# Mutations in a minibinder for Roseburia GuaA

## The starting design

The starting design is a helical minibinder of 92 residues, modelled against guanosine monophosphate synthetase GuaA from Roseburia. The target sequence may cover only one domain of the enzyme. All structures and outcomes here are computed predictions, and none has been tested experimentally.

Target sequence: MLKLEYILIGKLPKTERDMLLENLRTERECGRNVLEWDSAKKHIQEGALAEKAILVSEDAKELSEAQRIGMAALCYLMPEDGRTQREETAGEMEVTSPADMYAEGMEEIDGSFLQHVYERHHRIPWIILKTPRCIVKEFSMEYLDALFELYAGKGMTDYMEPLYPYEEEREYQQAYIEQMYRFYGYGMWIVCDRNTGELIGRAGVEHREELGGELELGYAIGVPWQRQGYATEVCSAILTYVKEELMLPSVSCLIEEGNVVSEHLAQKLGFHYCETVQIDGKQMRKYKVAFY

Starting design: MEEVEERVEEFLKSFKRDVEKAKELAKNSPNKKRWKPFLDAMMERYERMVSRLIKFFYKNDKMDYEFVNRILKLIEEIRELLLEFAEEIEEE

Here is the predicted structure of the unmutated complex.
């Protein structure tokens, strides 16, 4: 079973190294091994330790070695006055120092952050949030057939676009996993039962060209779970996540005229009507919520 | 330095394949507009990558000229693919 077990600390400035060790105190108490890269080298060469580990380092040679042996890696970028977080610095590290992610400043680097980096390396879907009844997580191809079953429910496509033919949808979803989740860190997610893992629906946020690139909330709840408060529960949690974790200023939704159920939900979630717009020949009512 | 050159080249070739794949999927799609967000993301990645590579070459004058020429050719090939992708989406 692929699982992050080892956090390897490479070359870092002394102060930042000490901060990282403090950030990881709880992880050491929870059974994850925090080791020095130099001390762990021999064990790495002799076993499958690489696939269970992540390296944190500022050093390009250490990062290149991690890549060579298939180990997840985070490249640390020292923040400084006068040096900007401009693309110039990040580009040099991204192009010349291989890593799964690049981080500036040590305050955000904790066990949860490293878990996400590890998951990107190993193509493990992120769990985005949990609600009392649901887990919201990234789509994975094991749910493709269940997604088609969900959309086959009577009335599911009355106010939303149907899925495309199976092979086209399969390729679209695979590309979404490979490109969109990795680029943005968010998107259209799936909603699963917290206890059984059964697919209940989908929900998430995506940038919408018709809104000038604004973030749009979208959701679809399967027929067996409708009118049980699932949409409210999940979308409310997603809005909190967008505000607090993504720190984005607002979310919009576009609701086809006549879709009274979705309009009631938007109002319940705190959205306000802004305007009606034409999109592909349809009258869409735009709602928005601003967080700041 | 030779490891860095191999990494850069593999990175660009991988990105080129991603763009080729997305363009072809959009070309065969009954709804080409669904692929616009992919194009937008790829254009942003391309611009960041090219800017960083140019600055890297400027700072490192010991780079092999044949390597630099291969990279510049890959950059141009990717640009052409992105333009074709954009044209495909515009046709709807």
């Amino acid at each position: 079973m692929l699982k992050l077990e080892y956090i390897l600390i490479g070359k870092l400035p002394k102060t930042e190294r000490d901060m990282l060790l403090e950030n990881l105190r709880t992880e050491r108490e929870c059974g994850r091994n925090v080791l020095e890269w130099d001390s762990a080298k021999k064990h790495i060469q002799e076993g499958a330790l690489a696939e269970k580990a992540i390296l944190v380092s500022e050093d390009a040679k250490e990062l290149s070695e991690a890549q060579r042996i298939g180990m997840a890696a985070l490249c640390y970028l020292m923040p400084e006055d006068g040096r900007t977080q401009r693309e110039e610095t990040a580009g040099e590290m991204e192009v010349t120092s291989p890593a799964d992610m690049y981080a500036e400043g040590m305050e955000e680097i904790d066990g949860s952050f490293l878990q996400h980096v590890y998951e990107r390396h190993h193509r493990i879907p992120w769990i985005i949030l949990k609600t009392p009844r649901c887990i919201v997580k990234e789509f994975s191809m094991e749910y493709l057939d269940a997604l088609f079953e969900l959309y086959a429910g009577k009335g599911m496509t009355d106010y939303m676009e149907p899925l495309y033919p199976y092979e086209e949808e399969r390729e679209y979803q695979q590309a979404y996993i490979e490109q969109m989740y990795r680029f943005y860190g968010y998107g259209m997610w799936i909603v699963c039962d917290r206890n059984t893992g059964e697919l209940i629906g989908r929900a998430g946020v995506e940038h919408r060209e018709e809104l000038g690139g604004e973030l749009e909330l979208g959701y679809a709840i399967g027929v067996p779970w409708q009118r049980q408060g699932y949409a409210t529960e999940v979308c409310s949690a997603i809005l909190t996540y967008v505000k607090e974790e993504l720190m984005l200023p607002s979310v919009s939704c576009l609701i086809e005229e006549g879709n009274v159920v979705s309009e009631h939900l938007a109002q319940k979630l705190g959205f306000h009507y802004c305007e009606t717009v034409q999109i592909d020949g349809k009258q869409m009512r735009k709602y928005k919520v601003a967080f700041y | 330095m030779e490891e860095v050159e191999e990494r850069v080249e593999e990175f660009l070739k991988s990105f080129k394949r991603d763009v080729e794949k997305a363009k072809e999927l959009a070309k065969n799609s009954p709804n080409k507009k669904r692929w616009k967000p992919f194009l937008d993301a790829m254009m942003e990645r391309y611009e960041r990558m090219v800017s960083r590579l140019i600055k890297f070459f400027y700072k490192n004058d010991k780079m092999d000229y044949e390597f630099v020429n291969r990279i510049l050719k890959l950059i141009e090939e990717i640009r052409e693919l992105l333009l074709e992708f954009a044209e495909e989406i515009e046709e709807e």

The binder meets the target with its first two helices and the loop between them. Binder residues Arg34, Trp35, Phe38 and Ala41 lie along a largely helical stretch of the target that includes Tyr164, Tyr172, Tyr176, Met180 and Phe183. At another patch, binder residues Val4, Val8, Leu53 and Phe56 rest against Val95 and Thr96 in a target loop. Several of the binder's lysines and arginines pair with target glutamates.

Each variant is made from the working design, meaning the best design up to that point, and is compared with it.

## Lys21 to Arg

With Lys21 changed to Arg in the binder's first helix, computed binding goes down. Lysine forms a salt bridge with target Glu178, and arginine makes the same pairing, so the contacts do not explain the drop. Lys21 stays.

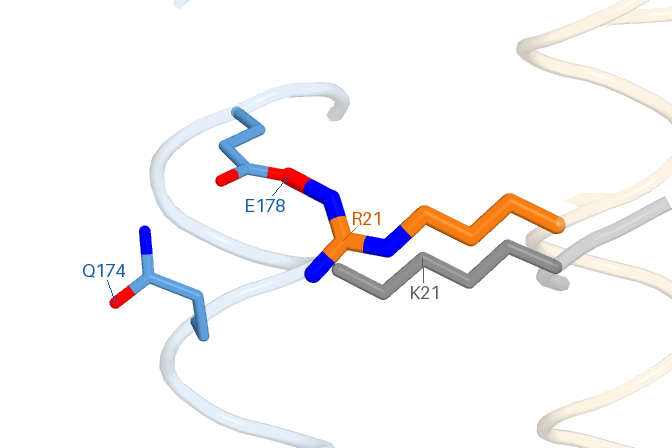
Lys21 to Arg beside target Gln174 and Glu178, with the old side chain in gray, the new one in orange and target residues in blue. In every panel, a dashed line is a polar contact in that particular model; the description keeps to bonds found in a majority of the models.

## Trp35 to Val

Mutating Trp35 to Val in the second helix is computed to be strongly unfavorable. The tryptophan lies against target Tyr172 and Ala175, whereas valine only grazes Tyr164 and Tyr172. A small, branched side chain probably cannot cover the surface that the broad indole ring does.

Nearby contacts also shift. The hydrogen bond to target Tyr164 passes from binder Asn31 to Ser29, and binder Lys21 loses its salt bridge. The working design keeps Trp35.

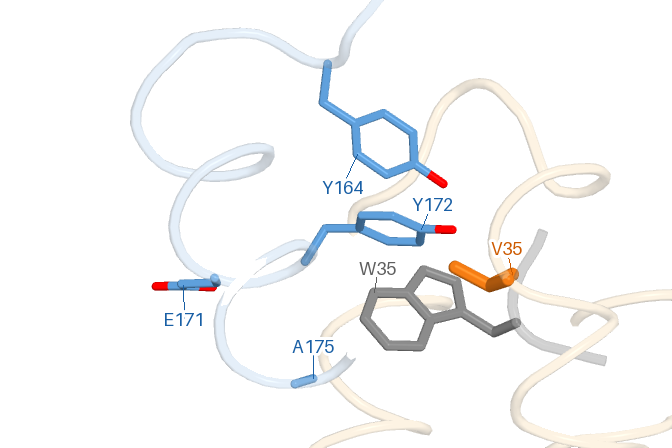
Trp35 to Val, shown with target Tyr164, Glu171, Tyr172 and Ala175.

## Leu53 to Ser

Changing Leu53 to Ser, further along the second helix, leaves computed binding about the same. Leucine makes a nonpolar contact with target Val95, which the smaller, polar serine hardly reaches. That particular contact seems to contribute little. The mutation is not carried forward.

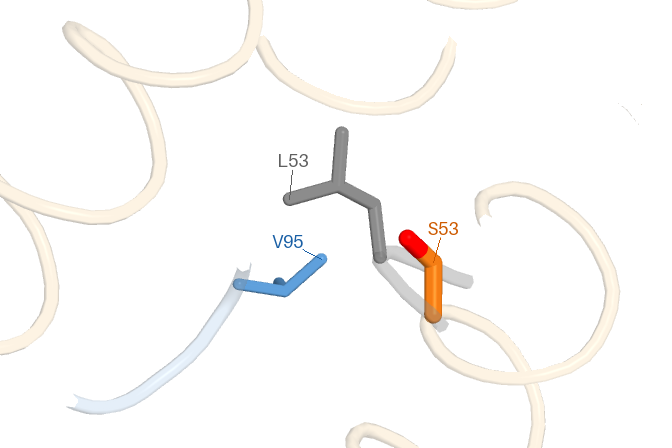
Leu53 to Ser next to target Val95.

## Ala41 to Met

The variant with Ala41 mutated to Met in the second helix is more likely to bind, by the model. Alanine touches only target Phe183, while methionine extends to Gln179, Met180 and Tyr184 as well. Its long, flexible side chain probably fills space on this mostly hydrophobic surface that a methyl group leaves open.

At the other patch, binder Arg7 gains contact with target Thr96, and binder Phe11 with target Val95. Met41 becomes part of the working design.

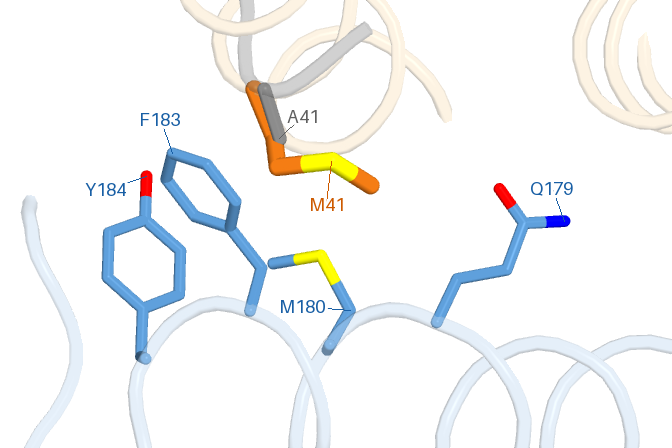
Ala41 to Met among target Gln179, Met180, Phe183 and Tyr184.

## Phe38 to Leu

Computed binding goes down sharply when Phe38, one helical turn from Met41, is changed to Leu. The phenyl ring nestles among target Tyr172, Ala175, Tyr176, Gln179 and Met180. Leucine loses the tyrosines and only brushes the rest, and binder Trp35 also loses contact with target Ala175.

A new hydrogen bond from binder Glu44 to target Tyr184 does not make up the difference. The site appears to need the reach and flat shape of an aromatic ring as well as hydrophobicity, and Phe38 is retained.

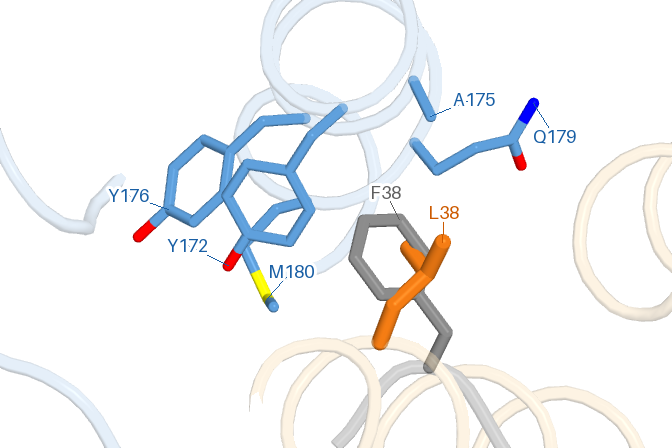
Phe38 to Leu with target Tyr172, Ala175, Tyr176, Gln179 and Met180.

## Pro37 to Gly

Mutating Pro37 to Gly, early in the second helix, is predicted to diminish binding. Both residues make only marginal contact with target Met180, so the interface offers no clear reason. One possibility is that rigid proline helps position its neighbors Trp35 and Phe38, while glycine lets the backbone move. The working design is unchanged.

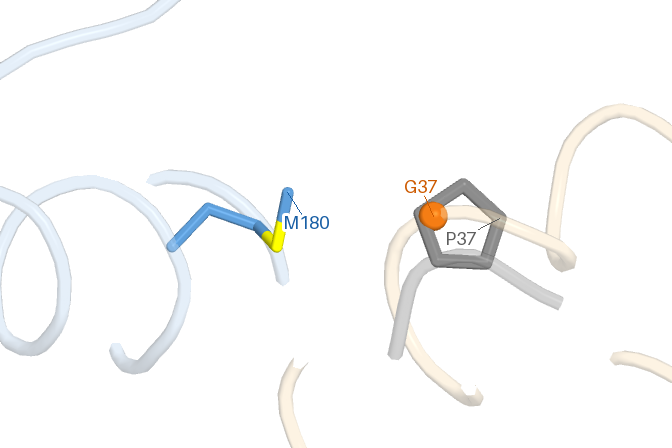
Pro37 to Gly near target Met180.

## Pro37 to Glu

With Pro37 changed to Glu, the design is far less likely to bind, by the model. In place of proline's light touch on target Met180, a negative charge now sits close to target Glu206. Repulsion between the carboxylates probably adds to any cost of losing proline, which would explain a larger drop than with glycine. Pro37 stays.

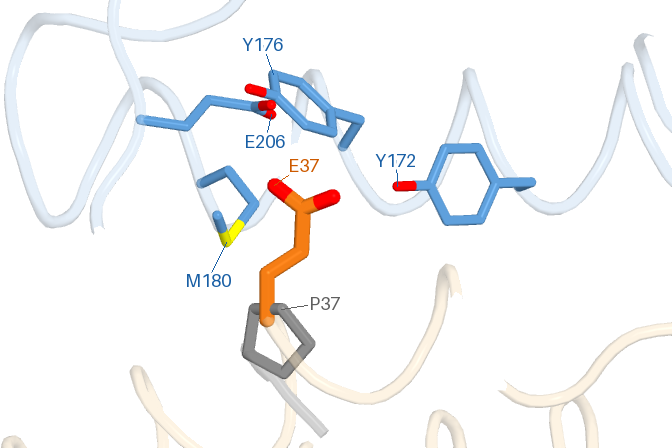
Pro37 to Glu, shown with target Tyr172, Tyr176, Met180 and Glu206.

## Lys36 to Tyr

The mutation of Lys36 to Tyr in the second helix is computed to be unfavorable. Lysine forms a salt bridge with Glu209 in a target loop, and the uncharged tyrosine finds no lasting partner. Binder Arg34 gains a backbone hydrogen bond to target Tyr172, but the lost charge pairing seems to matter more. Lys36 is kept.

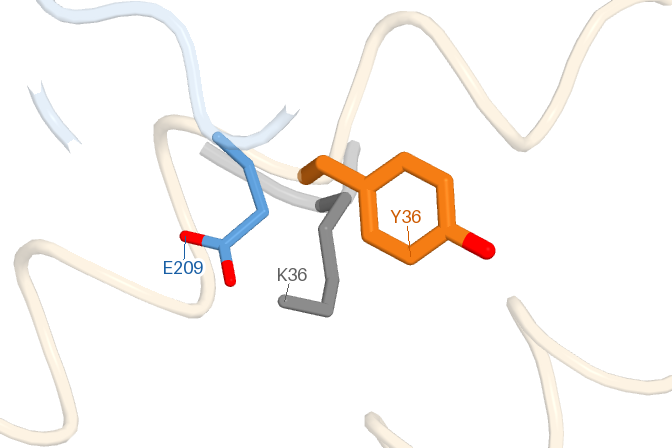
Lys36 to Tyr beside target Glu209.

## Arg45 to His

Changing Arg45 to His, midway along the second helix, is predicted to diminish binding. Either side chain rests against target Phe183, so the direct contact does not account for the result. The cost may be indirect: binder Arg48 loses its contact with Phe183, and binder Phe11 parts from target Val95. The working design retains Arg45.

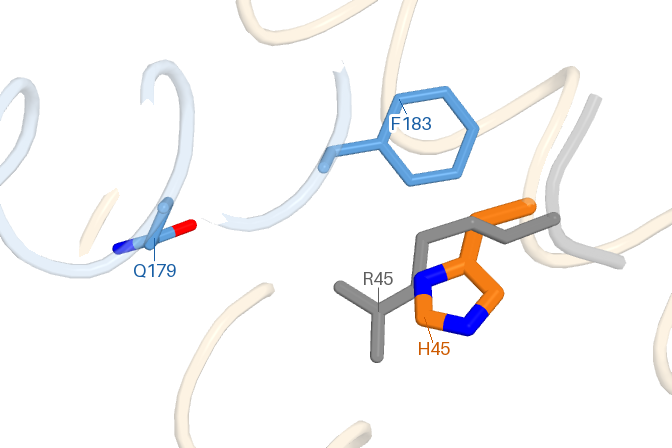
Arg45 to His with target Gln179 and Phe183.

## Pro30 to Thr

When Pro30, in the loop between the first two helices, is mutated to Thr, computed binding goes up. Proline simply leans against target Glu168. Threonine keeps that contact and adds hydrogen bonds to Glu168 through both its backbone and its side chain.

This is a plausible source of the gain, since threonine offers a carboxylate the backbone NH and hydroxyl group that proline lacks. Thr30 joins Met41 in the working design.

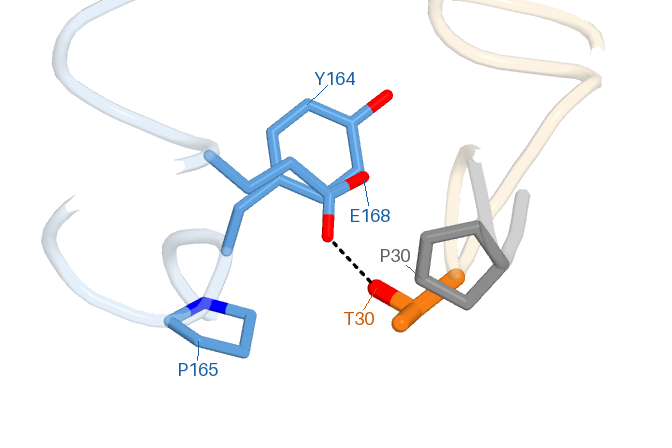
Pro30 to Thr alongside target Tyr164, Pro165 and Glu168.

## Ser29 to Gly

Mutating the adjacent loop residue, Ser29, to Gly makes the design less likely to bind, by the model. In the working design, serine forms hydrogen bonds with target Tyr164 and Glu168. Glycine has no hydroxyl and keeps only a faint contact with Glu168.

The missing bonds, perhaps together with a looser loop, probably explain the decline. Further away, binder Asp18 also loses a hydrogen bond to target Gln179. Ser29 remains.

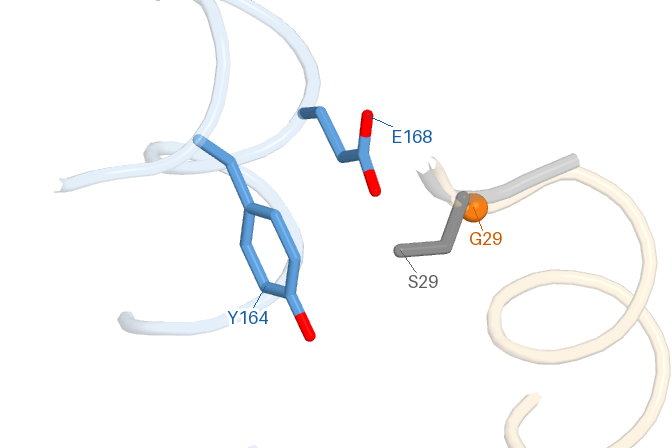
Ser29 to Gly next to target Tyr164 and Glu168.

## Glu44 to Met

The change of Glu44 to Met in the second helix is computed to be roughly neutral. Glutamate lies against target Phe183, and methionine keeps that contact while also reaching target His207. Touching more of the target brings no evident benefit here, and Glu44 stays.

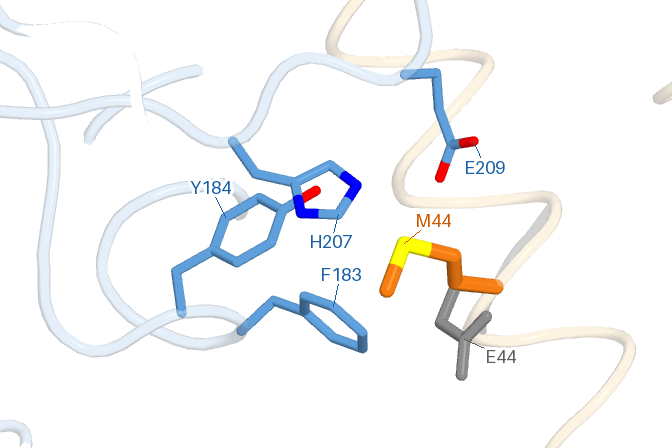
Glu44 to Met, shown with target Phe183, Tyr184, His207 and Glu209.

## Lys55 to Arg

Computed binding holds about steady with Lys55 mutated to Arg, late in the second helix. Lysine has no stable contact with the target in the working design, and arginine only skims target Glu88 and Glu92. The charge suits these acidic neighbors, but no salt bridge forms. Although binder Lys33 gains a contact with target Asp280, the variant is not adopted.

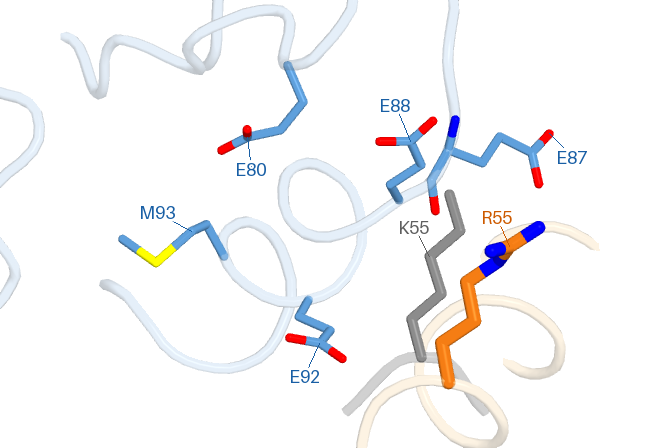
Lys55 to Arg near target Glu80, Glu87, Glu88, Glu92 and Met93.

## Lys55 to Phe

With Lys55 changed to Phe, the design is about as likely to bind as before, by the model. The ring settles against target Glu88 where lysine had no steady partner, while binder Arg52 loses its close packing with target Glu94. These changes may offset each other, or position 55 may simply matter little, as the arginine variant also suggests. Lys55 is retained.

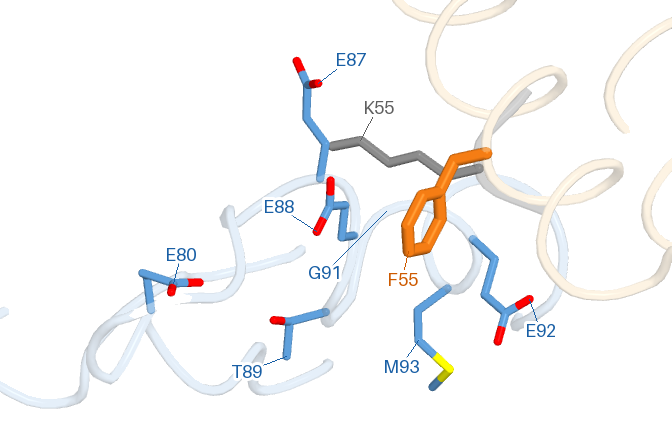
Lys55 to Phe with target residues including Glu87, Glu88, Thr89 and Glu92.

## Pro37 to Asp

Mutating Pro37 to Asp is predicted to diminish binding greatly. As with glutamate, proline's slight contact with target Met180 gives way to a carboxylate near target Glu206. Binder Trp35 and Asp18 lose their hydrogen bonds to target Tyr164 and Gln179, respectively, although binder Lys36 regains a salt bridge with target Glu209.

Taken together, the variants at position 37 suggest that removing proline has a cost and that adding negative charge makes it much larger. Pro37 stays.

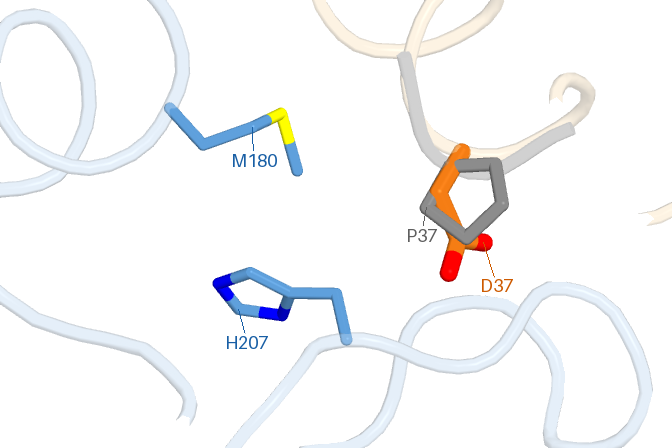
Pro37 to Asp beside target Met180 and His207.

## Phe11 to Tyr

Changing Phe11 to Tyr in the first helix has little predicted effect on binding. Both rings sit against target Val95, and the added hydroxyl finds no new partner on the target. The shared ring presumably supplies the contact in either case. The working design keeps Phe11.

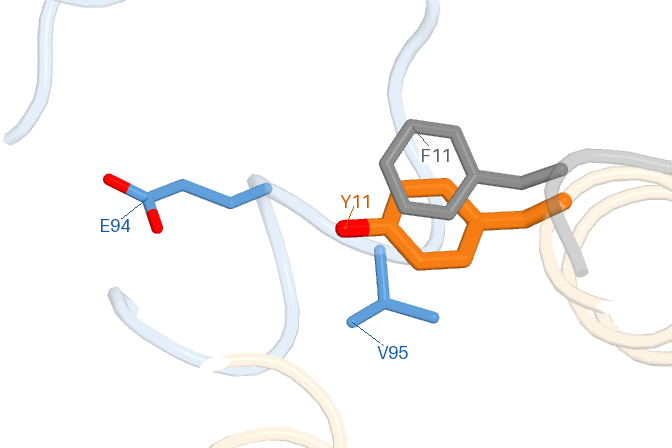
Phe11 to Tyr next to target Glu94 and Val95.

## The final design

The best design overall carries two mutations, Pro30 to Thr and Ala41 to Met. By the model, it is far more likely to bind than the starting design, and its interface is predicted with confidence.

Final design: MEEVEERVEEFLKSFKRDVEKAKELAKNSTNKKRWKPFLDMMMERYERMVSRLIKFFYKNDKMDYEFVNRILKLIEEIRELLLEFAEEIEEE

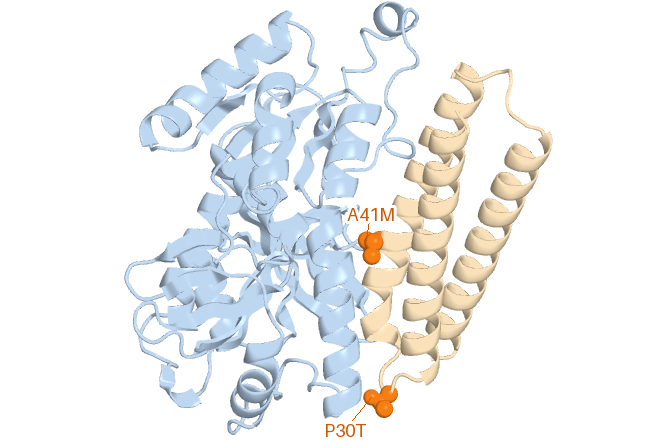
The whole final complex, with the target in pale blue, the binder in pale orange and the mutated side chains, Thr30 and Met41, as orange spheres.

## What this target wants from a binder

The predictions favor large hydrophobic side chains against the target's helical surface from Tyr172 to Tyr184. Binder Trp35 and Phe38 appear to anchor the interface there, and smaller aliphatic replacements are computed to be very costly. At binder position 41, the longer reach of methionine is preferred to alanine.

In the binder's loop, the predictions favor small hydrogen-bond donors: Ser29 facing target Tyr164 and Glu168, and Thr30 facing Glu168. They also favor keeping binder Lys36 near target Glu209, along with binder Lys21 and Arg45, although the direct contacts do not explain those last two preferences.

Binder positions 11, 44, 53 and 55 tolerate the mutations tried, without a predicted gain. The changes that the predictions most clearly disfavor are shrinking the aromatic residues at positions 35 and 38, and replacing Pro37 with an acidic residue that faces target Glu206.